Interviewer: The target is the helicase ATP-binding domain of nucleoside triphosphatase I from Heliothis armigera entomopoxvirus.

Target sequence: FIGLKNLNSMLLFWDTGMGKTLTAVYIIKHIKELFPRWIILIFIKKSLYIDPWLNTIRAFAPDISNNIIFVYYDSSSSLDKFVNIYRSIENSLNKKNRLLIIIDEVHKLISRSVKKDNSERNFTPTYKKLIKLANYEGNKILCMSATPIYNNIDEFNNLIGLLRPN

Starting minibinder: MVRAVLLQVEKDPDSEEGEDLARIVEVNAKSEEEAAKIVIDNLVLGKDVSKYENVKVQRYKLKEFIKNPKPFLEVVLR

In silico complex, binder last:
Amino acid sequence: FIGLKNLNSMLLFWDTGMGKTLTAVYIIKHIKELFPRWIILIFIKKSLYIDPWLNTIRAFAPDISNNIIFVYYDSSSSLDKFVNIYRSIENSLNKKNRLLIIIDEVHKLISRSVKKDNSERNFTPTYKKLIKLANYEGNKILCMSATPIYNNIDEFNNLIGLLRPN
Amino acid sequence: MVRAVLLQVEKDPDSEEGEDLARIVEVNAKSEEEAAKIVIDNLVLGKDVSKYENVKVQRYKLKEFIKNPKPFLEVVLR
């Protein structure tokens, strides 16, 4: 990721335990040491905030709390806050100040990425903004899952949309 | 045994049009700590983990991988 100049995005599949959260916190720690001004944007289900995320951060990297923004992708009020701060995040980006996006249980976010309206399938505002951020050169995207990634080819394509370099 | 799988999407430096590659990195370790160390060695330290005894690496053209992701699904469902 940091040591791989041609790699800006990945999916980490880890089918047991807390290994993936610990690995993500370690990646955050290393990015903050190298790039202290980068914003870390963490998309999770609300129920995961305390355990494992906050507990793991407090245990293994208690000094990294600044510039970390949690977005609960199963909370409409949290998503509204993300949409409201999106332009501020986008305007802060430059060659020295990039973004690390982490999406835990990414398949659950992907299943929420499309709304059906009058038999049409439309991407949500959240997915559209994530794609724009992922397409910004030098931003890093880490997706994580413990389960099979998609129910159909459309969901797999939406996941690949997040993982593609710009 | 602990298993971690990375699906990495990267640009092919040899492609005239900047064609993307899908890289599948499978780690089978005795502990979560060992698996995490190998993942960190690759992602943060930039080490070539393809030589590691407990690591298997496979590469595919992204366009073909999207049409048939079976190689990834077989690893994940193993």

Designer: All structures and binding effects here are predicted by computation, not measured.

Interviewer: What does L6V/K11F do to the binder?

Designer: Little change is predicted, so the start remains our reference. Binder position 6 trades target L12 for M10, while the new phenylalanine only grazes target N6.

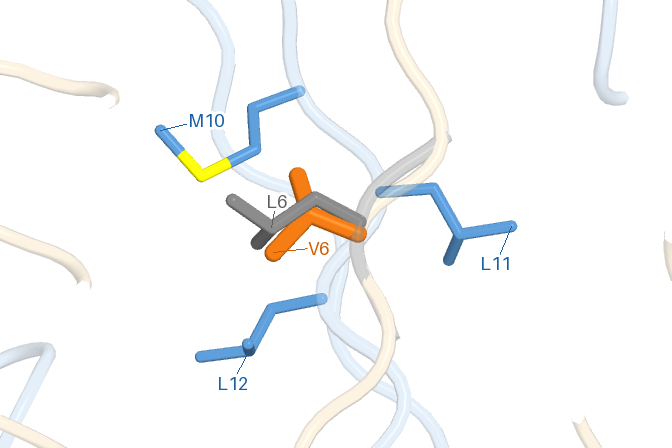
Binder L6V beside target M10 and L12, with the old side chain gray, the new one orange and target residues blue. Throughout, dashed lines are the polar contacts of just the one model drawn; a bond that most other predictions lack is treated as absent in the text.

Interviewer: And K11N/P69R?

Designer: It comes out about even and is not kept. R69, in the binder's third helix, still touches target F156 and adds a hydrogen bond to the Y150 backbone, but binder R3 loses its salt bridge to target D15. Neither residue at 11 makes a lasting contact.

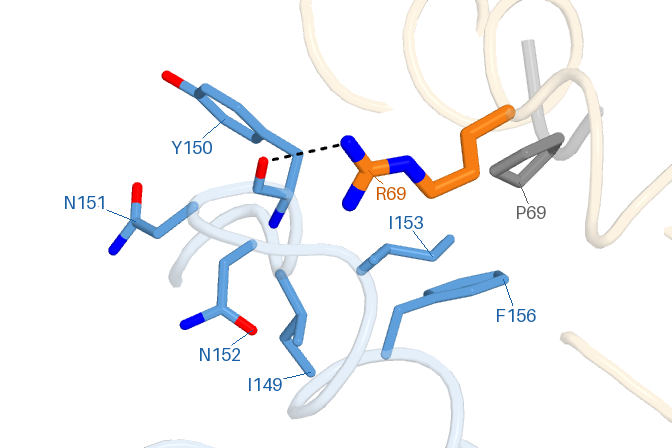
P69R with target Y150 and F156.

Interviewer: What about Q8L/L73K?

Designer: The expected effect is neutral, so the reference stands. Leucine at 8 reaches target M10 as well as L7, and lysine at 73 lies against target Y150 as leucine did. The salt bridge to target D15 again disappears.

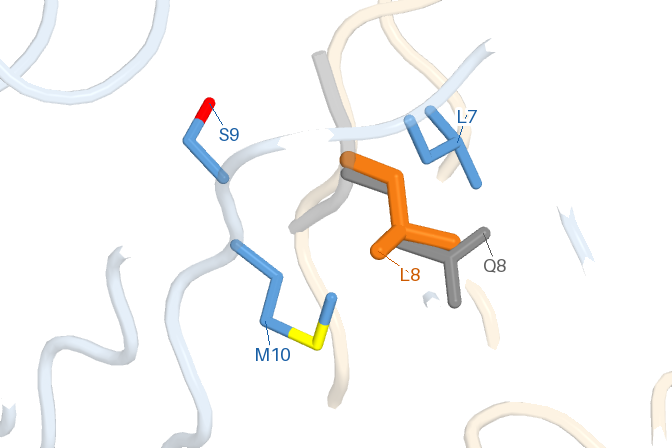
Q8L with target L7 and M10.

Interviewer: How does V9I/E32D fare?

Designer: It is a predicted gain and becomes the reference. On the binder's first strand, I9 keeps target L163 and exchanges P165 for R164. In the first helix, D32 retains the hydrogen bond to the target's G19 backbone and adds others to W14 and the M18 backbone. The shorter acid may fit this loop better, though either mutation could be responsible.

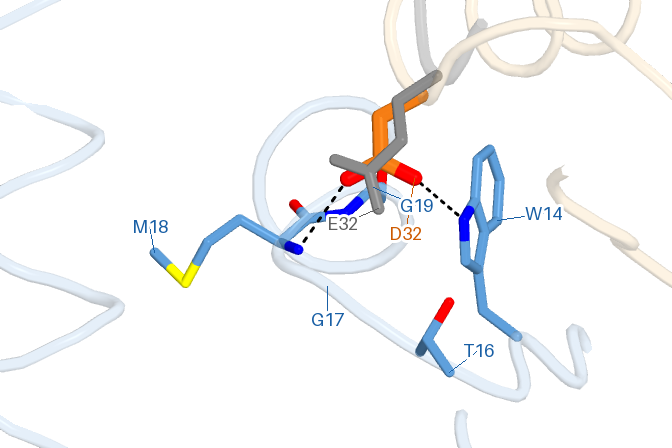
E32D with target W14, M18 and G19.

Interviewer: What happens with L7Y/E10D?

Designer: This pair is expected to hurt and is dropped. Tyrosine at 7 preserves the backbone hydrogen bond to target L11 but loses L163, while D10 makes firmer contact with target N6. The lost hydrophobic contact may matter, but the two effects are not separated.

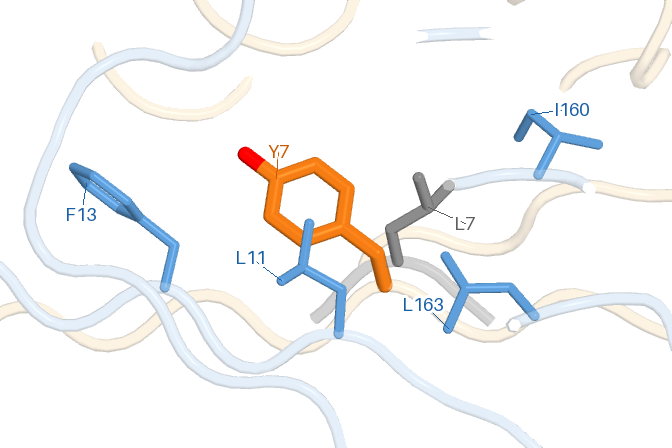
L7Y with target L11 and L163.

Interviewer: And I9Q/F65A?

Designer: That brings a large predicted loss. Glutamine at 9 leaves target L163 and R164 for P165, and alanine at 65, in the second helix, hardly reaches target F156. Both mutations remove nonpolar surface, which plausibly leaves this hydrophobic part of the target poorly covered.

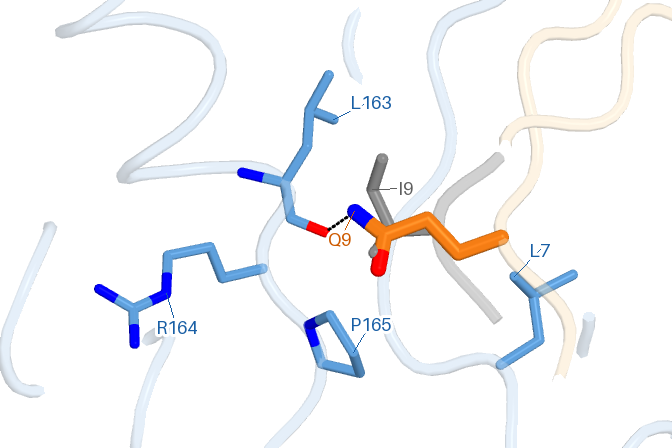
I9Q with target L163, R164 and P165.

Interviewer: What does L7I/D20Q do?

Designer: No real change is expected, and the reference stays. Isoleucine at 7 holds target L11 and touches F13 instead of L163. On the second strand, Q20 adds a hydrogen bond to target R164. Binder V5 and F72 lose contacts, perhaps offsetting the additions.

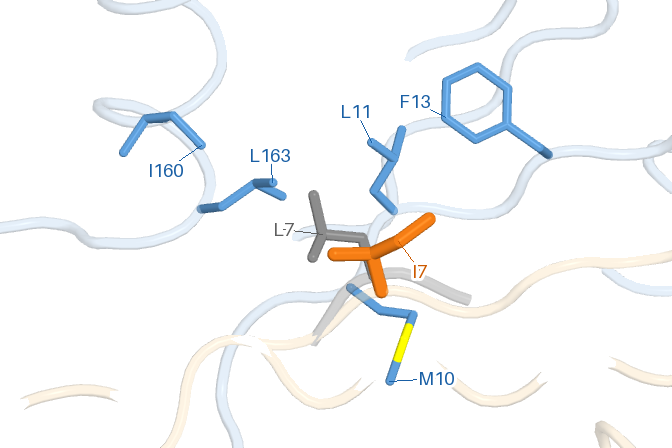
L7I with target L11, F13 and L163.

Interviewer: How about D32E/F65E?

Designer: A loss is predicted. Glutamate at 32 still bonds to the backbone of target M18 and G19, but no longer to W14. Glutamate at 65 gives up target F156, and a charged group seems a poor substitute for a ring there. Either mutation may contribute.

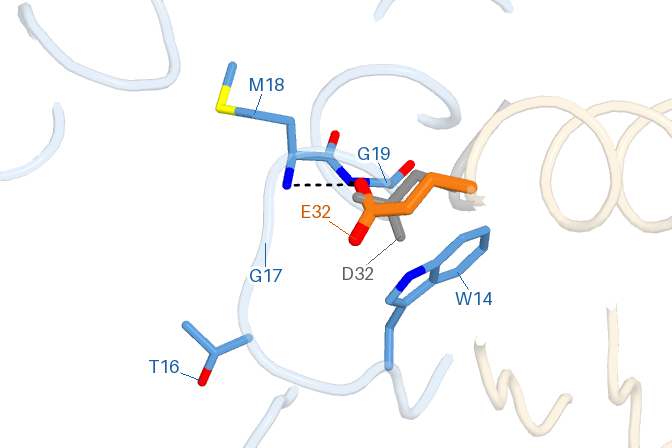
D32E with target W14, M18 and G19.

Interviewer: What comes of R23E/L43F?

Designer: It is expected to hurt badly. In the reference, binder R23 only brushes target L4, while L43, in the first helix, touches target F1 and M10 and forms backbone hydrogen bonds with the target's first three residues. The variant cannot be placed reliably on the target, so contacts cannot explain the result or single out a mutation.

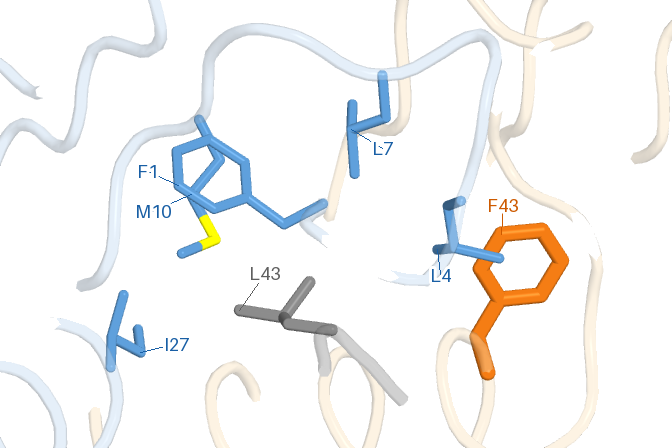
L43F laid onto the earlier design's pose, with target F1, M10 and I27.

Interviewer: And I40Q/L43R?

Designer: The predicted loss is large. Glutamine at 40 still meets target Y26, but arginine at 43 keeps none of leucine's contacts, and neighbouring V44 loses target H30. This helix face probably needs to stay hydrophobic, though the two polar substitutions cannot be judged separately.

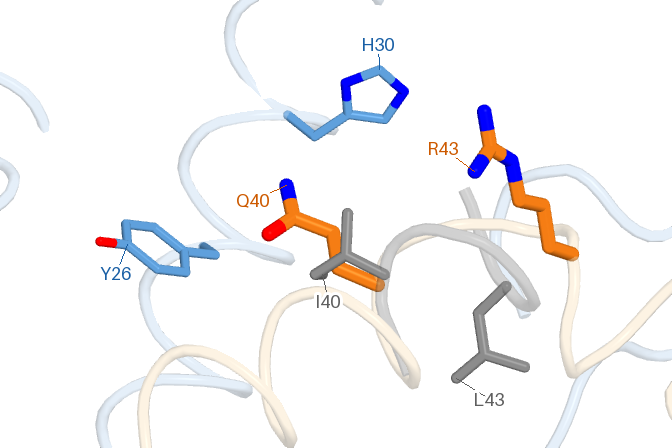
I40Q/L43R with target Y26 and H30, the old binder laid onto the new pose.

Interviewer: What about Q8Y/F65Y?

Designer: This variant is expected to hurt greatly. Binder Q8 and F65 rest against target L7 and F156 respectively in the reference, but with two tyrosines no dependable arrangement emerges. The structural cause remains unclear.

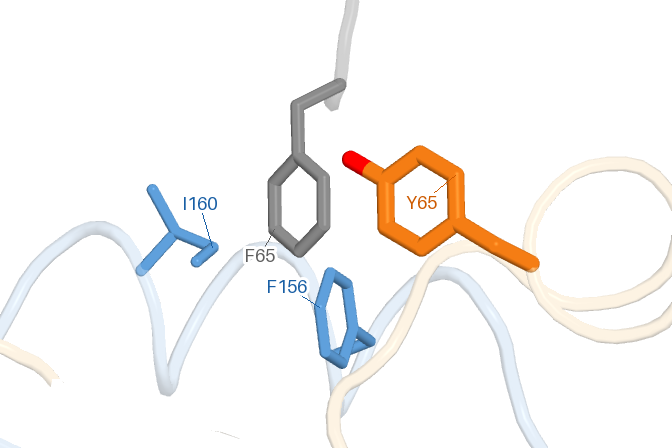
F65Y laid onto the earlier design's pose, with target F156 and I160.

Interviewer: How does G46Y/I66N compare?

Designer: It gives a predicted loss. Tyrosine at 46, in a binder loop, settles against target L4, which glycine scarcely reached. Asparagine at 66, however, only skims target I160, where isoleucine sat firmly. Weakening that hydrophobic contact may outweigh the new one.

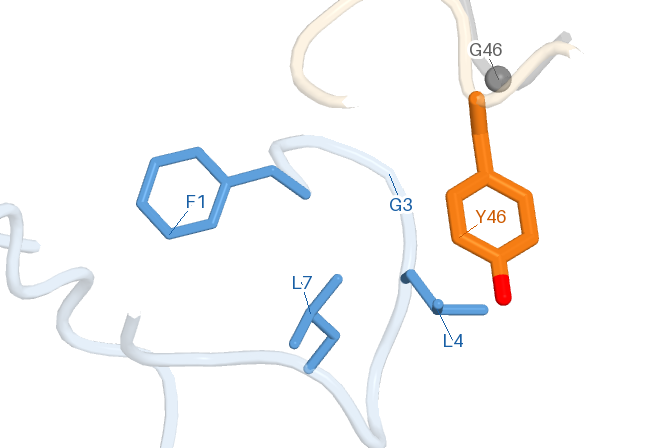
G46Y with target G3 and L4.

Interviewer: And L6V/V39W?

Designer: A steep loss is predicted. Valine at 6 touches target M10 and L12. Tryptophan at 39 keeps target W14 and swaps T23 for M10 and L12, while binder D32 loses its hydrogen bond to W14. Since L6V appears in an earlier neutral variant, the bulky tryptophan is the likelier cause, perhaps through crowding.

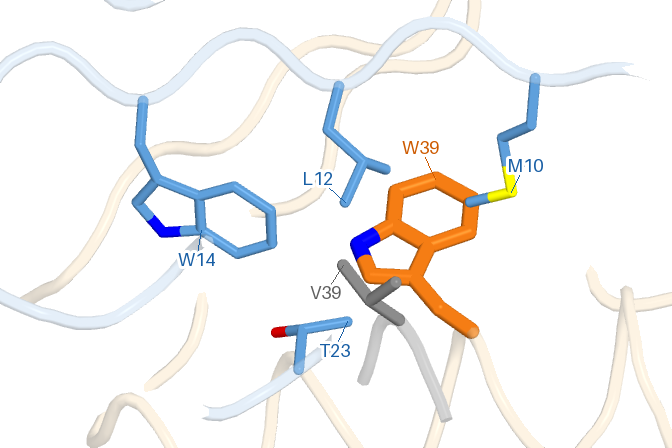
V39W with target M10, L12, W14 and T23.

Interviewer: What does D20E/L43F do?

Designer: It is expected to help greatly, and becomes the reference, retaining V9I/E32D. The longer acid at 20 turns a simple contact with target R164 into a salt bridge. Phenylalanine at 43 leaves the target's first three residues and nestles among N8, S9, M10, I27, K140 and L142, with a backbone hydrogen bond to K140. Binder I9 also gains target I160, although D32 loses its hydrogen bond to W14.

Charge pairing and a well-buried ring could both contribute. L43F also appears in the large predicted loss with R23E, so its value seems to depend on the surrounding sequence.

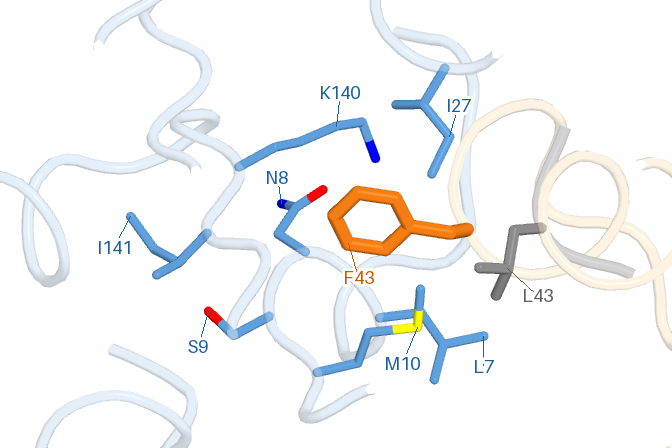
L43F with target N8, S9, M10, I27 and K140.

Interviewer: What happens with E20D/I40V?

Designer: That is a large predicted loss. Aspartate at 20 loses target R164, valine at 40 loses target Y26, I27 and H30, and the binder shifts position. Each side chain is just one carbon shorter, which suggests that reach matters at one or both sites.

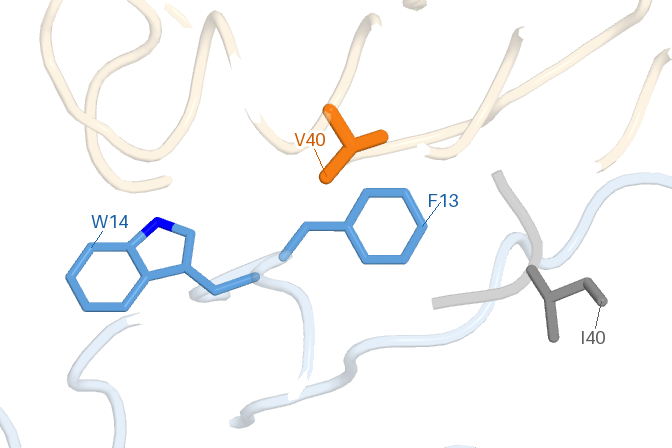
I40V with target F13 and W14, the old binder laid onto the new pose.

Interviewer: And L7Y/N42L?

Designer: Predicted binding is about level, so the reference holds. Tyrosine at 7 now keeps both target L11 and L163 and adds I160, while leucine at 42 finds target L4. Tyrosine therefore seems tolerable in this setting, despite the earlier result alongside E10D.

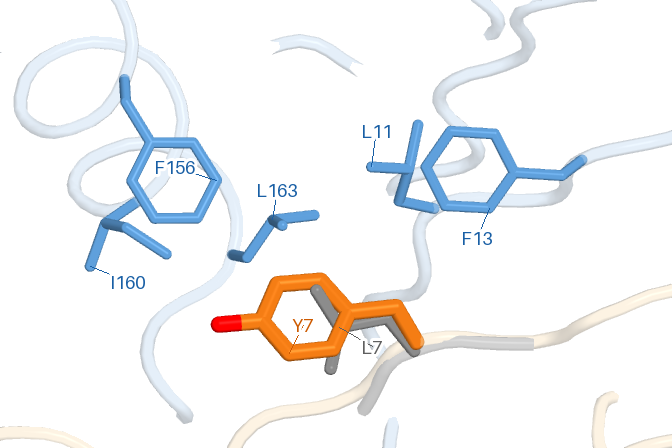
L7Y with target L11, I160 and L163.

Interviewer: How about A4Q/L6I?

Designer: It is expected neither to help nor to hurt, and is not kept. Glutamine at 4 retains target W14, adding contact with L12 and a hydrogen bond to T23. Isoleucine at 6 keeps target M10 and L12. Binder D32 loses target W14 and G19, possibly cancelling any benefit.

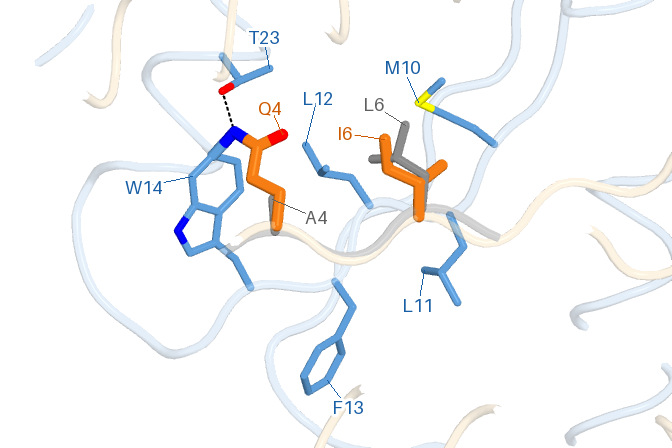
A4Q/L6I with target M10, L12, W14 and T23.

Interviewer: Which design ranks best overall?

Designer: The one carrying V9I/D20E/E32D/L43F, a large predicted gain over the start, with a confidently modelled interface.

Its sequence: MVRAVLLQIEKDPDSEEGEELARIVEVNAKSDEEAAKIVIDNFVLGKDVSKYENVKVQRYKLKEFIKNPKPFLEVVLR

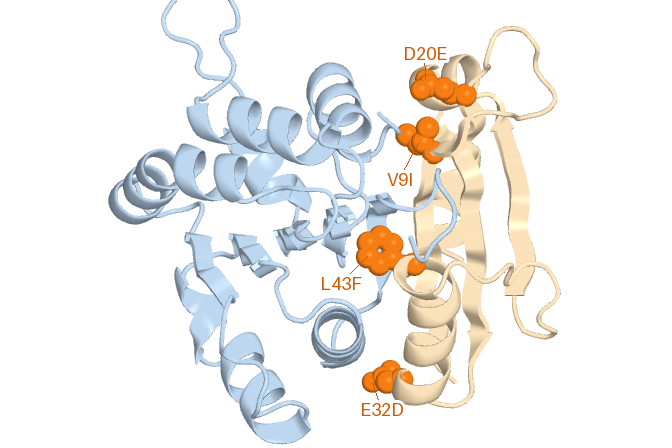
The whole final complex, with the target pale blue, the binder pale orange and the side chains of V9I/D20E/E32D/L43F as orange spheres.

Interviewer: What does this target want from a binder?

Designer: The predictions favor a strand that pairs with the target's own, through backbone hydrogen bonds from binder V5 and L7 to target F13 and L11. Binder position 6 accepts several aliphatic side chains, and I9 provides a hydrophobic contact with target I160 and L163.

Around that strand, they favor nonpolar helix faces. On one side, binder V39 is compact, I40 reaches target Y26, I27 and H30, and F43 sits among target M10, I27 and L142. On the other, binder F65 and I66 cover target F156 and I160. Two acids complete the preferred design: a long one at 20 for target R164, and a short one at 32 near target W14 and G19.

The predictions disfavor variants with polar or smaller replacements at binder positions 9, 40, 65 and 66, arginine at 43, or tryptophan at 39. Because the mutations come in pairs, each single-position preference is an inference. Extra contacts alone often bring no predicted gain, so the favored course is to preserve the hydrophobic fit on both sides of the paired strand.